A nanobody against Limosilactobacillus DNA-binding protein HU

Target, HU from Limosilactobacillus: MKKKQDLVEIIAKQQEVTKKEANKIIDAFTNGVREILANKESISLAGFGKFVTEHKEEAQRVLGFTGELVTIPAHYVYKAKLSKAIVK

Starting nanobody: QVQLVESGGGLVQAGGSLRLSCTASGRGFSILSMAWFRQAPGKERDRVSAITVSSGSTWYHDSVKGRFTISRDNAKNTVYLQMNSLKPEDTAVYYCAAEVYDYEYGDDIEVYWGQGTQVTVSS

Predicted complex (target, then binder):
């Protein structure tokens, strides 16, 4: 499995920059996405994918094992989805 | 992702006792209920006992009421099944199961299963 350092090397080669600068580029992207999600917002990046914050309303569920009704409180769920065009 | 590991199975004579345990591990989940199921050769998997985590409410199959007790350890994500007055009819593979919700990344309740532990009650 590839890790951050492998992506640093790819970006440094592609952009003709130092590995230090490539690392800053990655951090700027990841920190930007984290800030959007922390604010309960979503972002779509055409051709790449989307990072989504979804509000889930309070819901009631019957548990299959006991038959008891439980409440799932309202909360936020975070998802990432690939664009269908990410690999051609 | 949740992993369930059972222990405590074995061979025991009729009238004896065993205590099964099941520990849930993993990150980023809430366990809503835990249950014990059993499956004898050639039979379907049957629900034996269950407990709701939030309320502590329990459920027992009629065939085990008064003989089996389900309980949970608050600190360890562990459920126990105390099995007393065992009968040959209790012979089966016992499976732990959990109903799990992931409040940050999940869409709905999911069920996870352990690998099972053998209980054999000789006459």

Numbering is sequential along each chain and follows no antibody scheme. The site lay mainly on the strands and loops of HU between R61 and K79. Target F65 sat among binder S33, A35, F37, R47, A50, A97, E99 and V111, with R47 and E99 also hydrogen bonding to the backbone of target G64 and F65. In the binder's CDR2, T52 and S55 hydrogen bonded to target E68. CDR3 laid Y101 and Y103 against target I72 and H75, and reached on to target Y78.

All structures were predicted, and each verdict on binding was computed from their interfaces rather than measured. Every round made swaps in the best nanobody so far, called the reference.

Round 1. I109S weakened predicted binding. This CDR3 isoleucine had rested against target R61 and I72. Serine offered a hydrogen bond to R61 instead, while binder E99 lost part of its hold on target G64 and F65, and binder Y103 left target P73. The new bond probably could not repay the lost packing, and the starting design remained the reference.

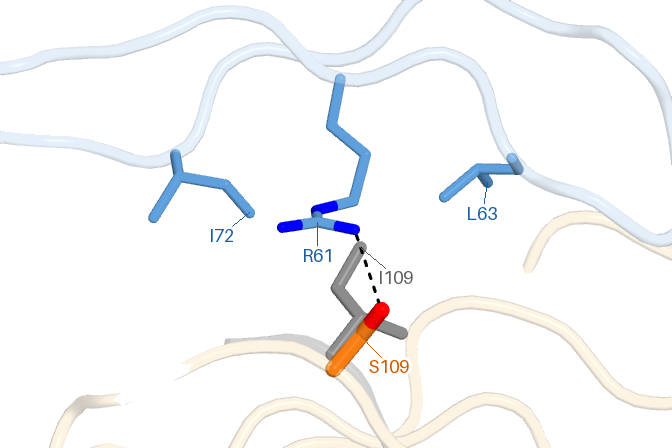
I109S beside target R61, L63 and I72, with the old side chain gray, the new one orange and target residues blue. Here and below, any dashes link polar atoms that lie close in one sampled model; only those that persist from model to model count as bonds in the text.

Round 2. Carrying D107G, the modelled complex appeared about as stable as the reference. Removing this CDR3 aspartate cost salt bridges to target K56 and K79, and binder E104 and Y105 lost their contacts with target Y78. It also removed a negative charge from beside target E54, which may have offset those losses. The swap was not kept.

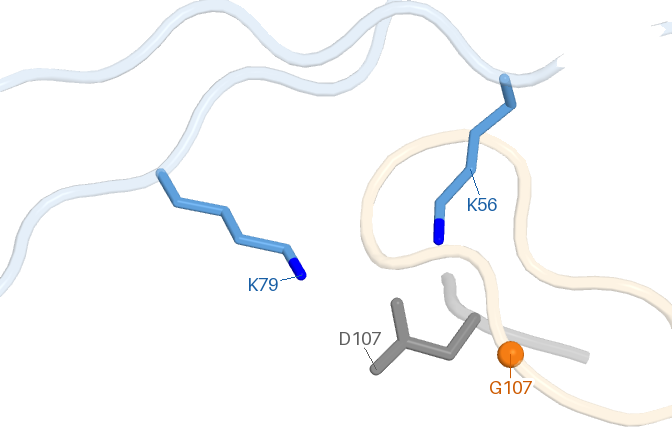
D107G with target K56 and K79.

Round 3. The predicted consequence of A35L/Y101S was greatly weakened binding. Binder A35, in CDR1, had bordered target F65, and binder Y101 had covered target I72 and H75. The variant could not be placed reliably on HU, so its contacts could not be read. Leucine may have crowded the phenylalanine, or serine may have left too much surface uncovered. Both swaps were dropped.

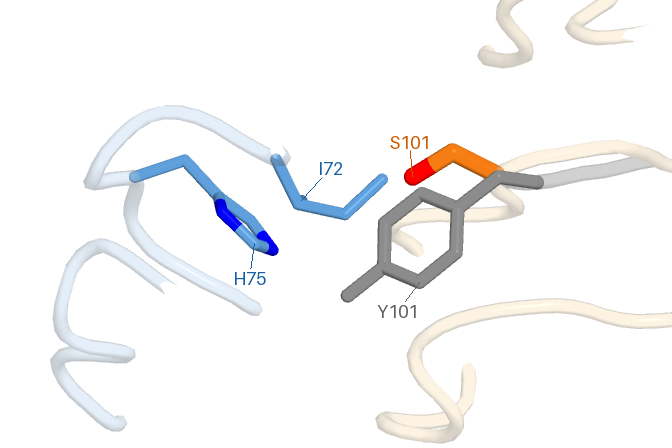
Y101S with target I72 and H75.

Round 4. In this model, Y105F appeared to leave the nanobody better at binding HU, and the variant became the reference. Either ring at this CDR3 position lay against target Y78, so that contact did not need the hydroxyl. Binder D107 was also no longer close to target E54. Less repulsion between those carboxylates, or a more hydrophobic ring, could account for the gain.

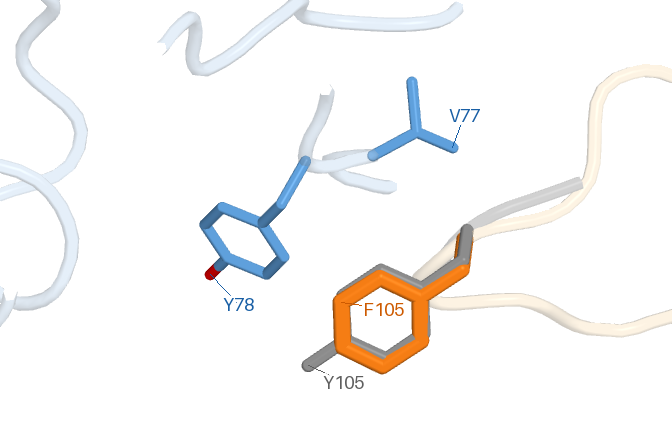
Y105F with target V77 and Y78.

Round 5. D108Y weakened computed binding and was set aside. The CDR3 aspartate had formed a salt bridge with target R61, which the tyrosine only grazed. Binder D107 picked up packing and a salt bridge with target K56, but this apparently did not make up for taking the charged partner away from the arginine.

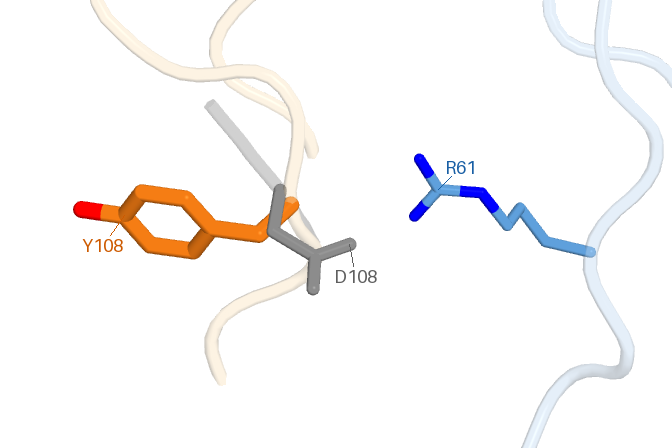
D108Y with target R61.

Round 6. With E104F, the predicted complex appeared more stable than the reference, and took its place. This CDR3 position kept its main-chain hydrogen bond to target Y78 and now also laid a ring against that residue. Binder F105 gave up its own packing there, and binder D107 lost its salt bridge to target K79. An aromatic contact from a residue already tied down through its backbone was plausibly worth more than both.

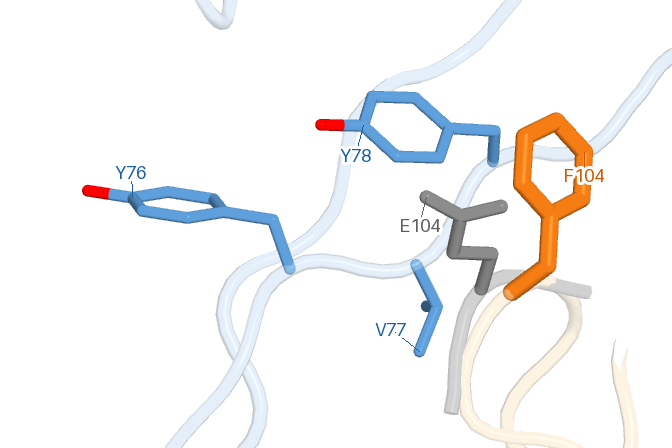
E104F with target Y76, V77 and Y78.

Round 7. The modelled consequence of T52Y was weaker binding, so threonine stayed. In CDR2, it had touched target L63 and E68 while hydrogen bonding to target T66 and E68. Tyrosine leaned on all of these residues but made neither bond, and binder E99 slipped off target G64. The longer side chain probably carried its hydroxyl too far out to serve the same partners.

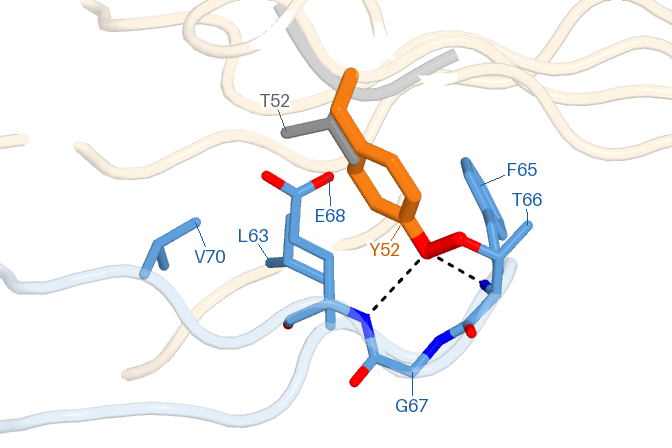
T52Y with target L63, F65, T66 and E68.

Round 8. In the prediction, Y101T appeared to leave the nanobody far worse at binding HU, and it was discarded. Tyrosine had spanned target I72 and H75 and hydrogen bonded to the histidine, whereas threonine found no consistent partner. New contacts from binder L32 to target I72, and from the backbone of binder G106 to target H75, did not compensate. This patch seemed to need the reach of a large side chain, which would also fit round 3.

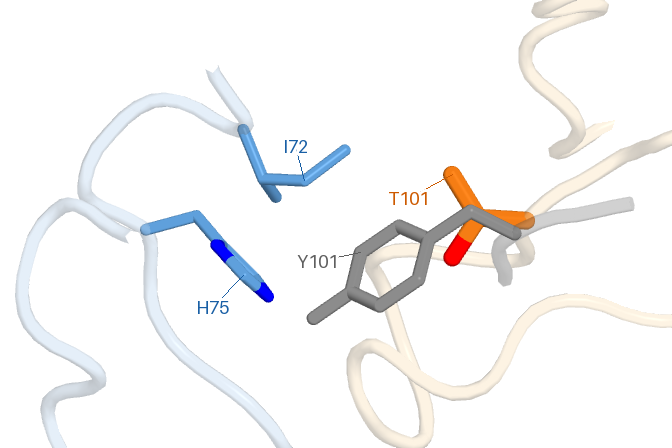
Y101T with target I72 and H75.

Round 9. Y101W/F105D weakened predicted binding, and neither swap was kept. Tryptophan still covered target I72 and H75 and extended to target R61, but lacked the hydrogen bond to H75. Aspartate at binder position 105 only brushed target V77 and Y78, much as the phenylalanine had. Either the missing bond or the added charge could have been responsible, and this round could not separate them.

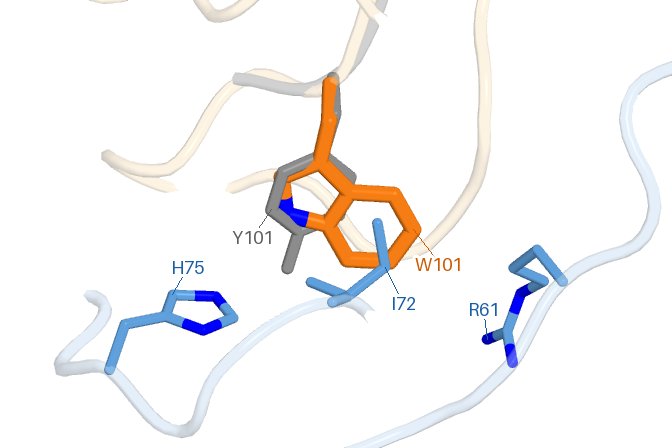
Y101W with target R61, I72 and H75.

Round 10. Carrying F105D alone, the modelled complex appeared less stable than the reference, which stood. Both side chains merely skimmed target V77, Y78 and K79, and binder D107 even regained its salt bridge to K79, so the contacts did not explain the loss. Perhaps the ring helped to shape CDR3. Since this swap was harmful by itself, the previous result could not be pinned on tryptophan.

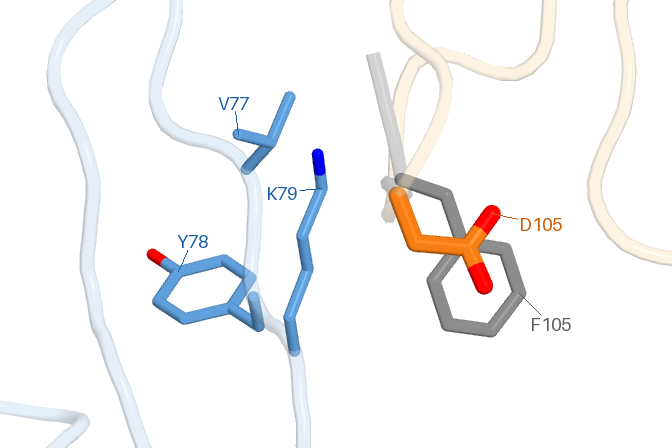
F105D with target V77, Y78 and K79.

Round 11. The computed consequence of T52E/E99L was much weaker binding, and the pair was rejected. Leucine touched target V62 and F65 but could not replace the hydrogen bonds from binder E99 to the target backbone. Binder E52 bonded to target F65 and T66, without threonine's bond to target E68. Binder R47 also lost its bond to target G64, and binder L32 moved from target L63 to V70. The target loop seemed to have reseated, though neither swap could be blamed alone.

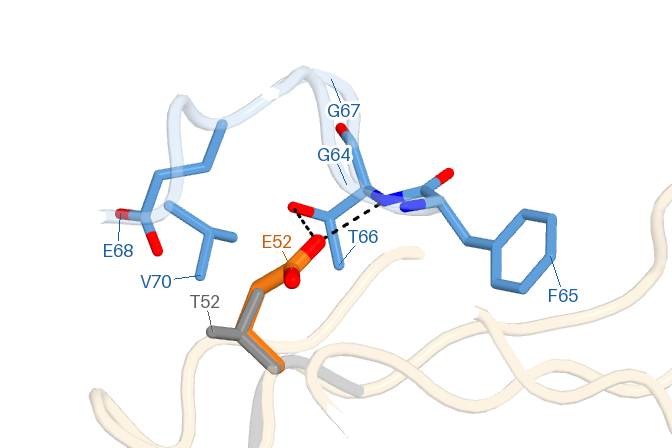
T52E with target G64, F65, T66 and E68, the old binder laid onto the new pose.

Round 12. In this model, E99R appeared to leave the nanobody worse at binding HU, so glutamate was retained. Arginine at this CDR3 position still touched target F65, but lost the packing against target L63 and G64 and the bonds to the loop's backbone. Binder T52 also came away from target L63. A carboxylate can accept hydrogen bonds from backbone amides, which neither an arginine nor a leucine side chain can do, and that was the likely difference.

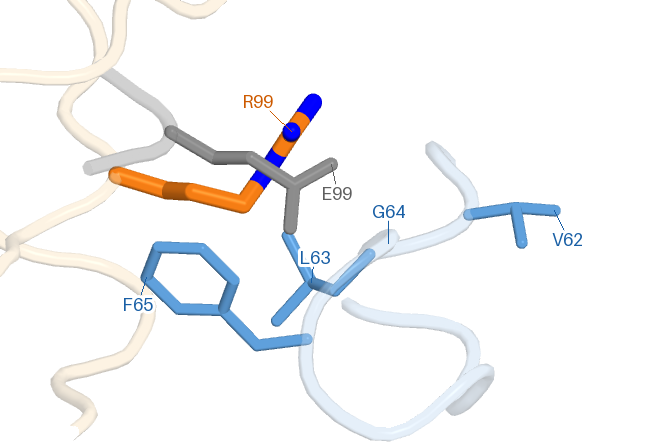
E99R with target V62, L63, G64 and F65.

Round 13. T52W weakened modelled binding and was not adopted. The indole kept contact with target L63 and E68 but lost threonine's hydrogen bonds to target T66 and E68. Binder S57 lost a bond to target E68 as well, and binder E99 drew away from target G64. As with tyrosine, extra bulk seemed a poor substitute for a small, well-placed hydroxyl.

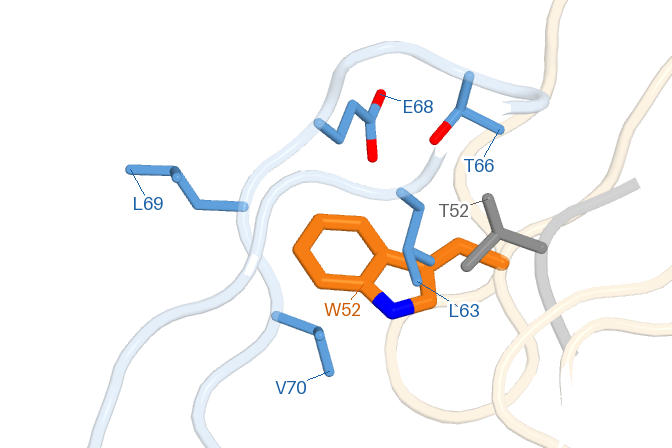
T52W with target L63, T66, E68 and V70.

Round 14. Carrying A98D/D107G, the predicted complex appeared more stable than the reference, and both CDR3 swaps went forward. Binder position 98 hardly reached target F65 before or after. Binder D107 by now had no lasting partner on HU, and glycine only grazed target R61. The contacts left the gain unexplained, although a change in loop conformation was possible. D107G had been neutral in an earlier background and A98D was not tried alone, so the credit belonged to the pair.

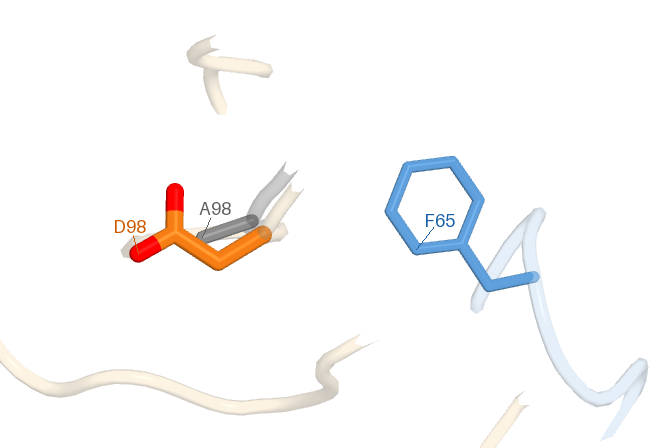
A98D with target F65.

Round 15. The predicted consequence of W59Y was essentially preserved binding. This CDR2 tryptophan sat at the margin of the interface, just brushing target F65 and T66, and tyrosine brushed only F65. With so little contact at stake, exchanging one aromatic ring for another presumably mattered little. The reference kept its tryptophan.

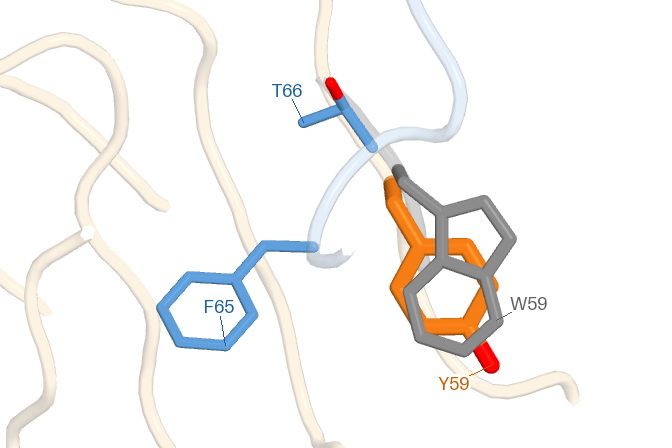
W59Y with target F65 and T66.

Round 16. As modelled, S57A appeared to leave the nanobody no better or worse at binding HU, and serine stayed. Losing this CDR2 hydroxyl removed a hydrogen bond to target E68 and left only glancing contact with target T66 and E68. The bond may have been dispensable because binder T52 and S55 already engaged the same glutamate.

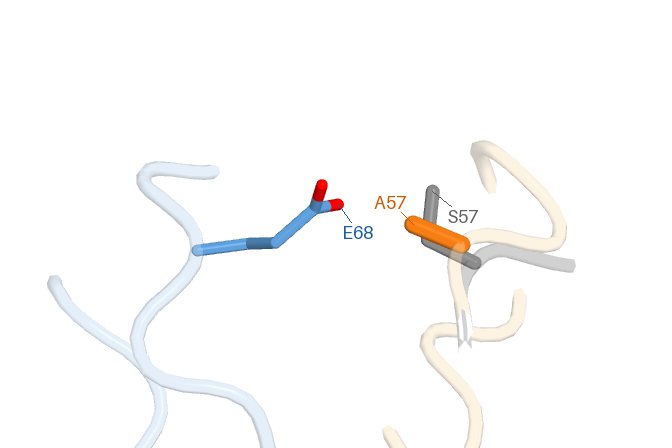
S57A with target E68.

Round 17. F104M weakened predicted binding and was dropped. Methionine preserved both the main-chain hydrogen bond and the side-chain contact with target Y78, so no missing interaction accounted for the result. A flat, rigid ring probably fitted against the tyrosine better than the flexible chain of either methionine or the original glutamate.

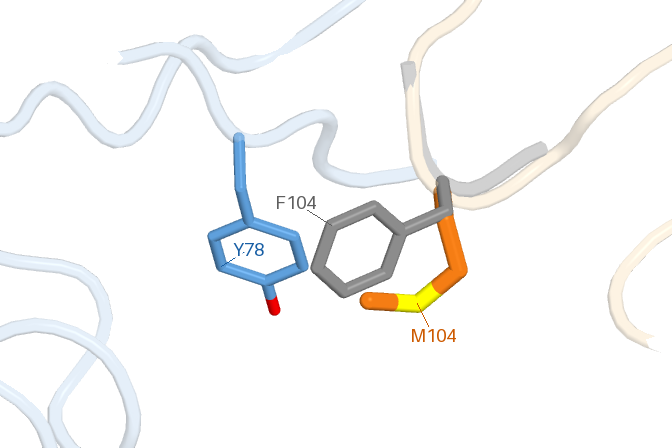
F104M with target Y78.

The best design overall came from round 14 and carried A98D/E104F/Y105F/D107G. Its interface was confidently modelled, and its predicted binding was far better than that of the starting nanobody.

Final design: QVQLVESGGGLVQAGGSLRLSCTASGRGFSILSMAWFRQAPGKERDRVSAITVSSGSTWYHDSVKGRFTISRDNAKNTVYLQMNSLKPEDTAVYYCADEVYDYFFGGDIEVYWGQGTQVTVSS

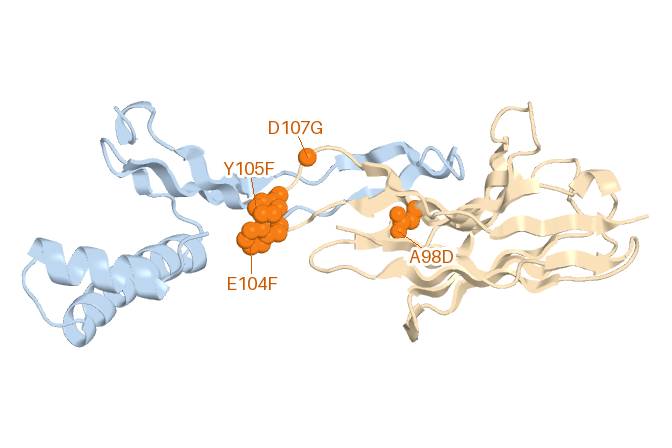
The whole final complex, with the target pale blue, the binder pale orange and the side chains that differ from the start as orange spheres.

The predictions favored a binder that enclosed target F65 and held the surrounding loop with hydrogen bonds. That meant glutamate at binder position 99, working alongside binder R47, and a small hydroxyl-bearing residue at 52, facing target T66 and E68. Most of the pocket lining was never varied, so its preferences remained open.

Along the target strands, the models favored tyrosine at binder 101 against target I72 and H75, and phenylalanine at binder 104 against target Y78. They also preferred phenylalanine at binder 105, despite its slight final contact, and an acidic 108 and hydrophobic 109 near target R61. A98D/D107G helped as a pair, while binder positions 57 and 59 tolerated conservative swaps. The changes to avoid, on these predictions, were bulky rings at binder 52, charge reversal at 99, a short side chain at 101, a flexible one at 104, aspartate at 105, tyrosine at 108 and serine at 109.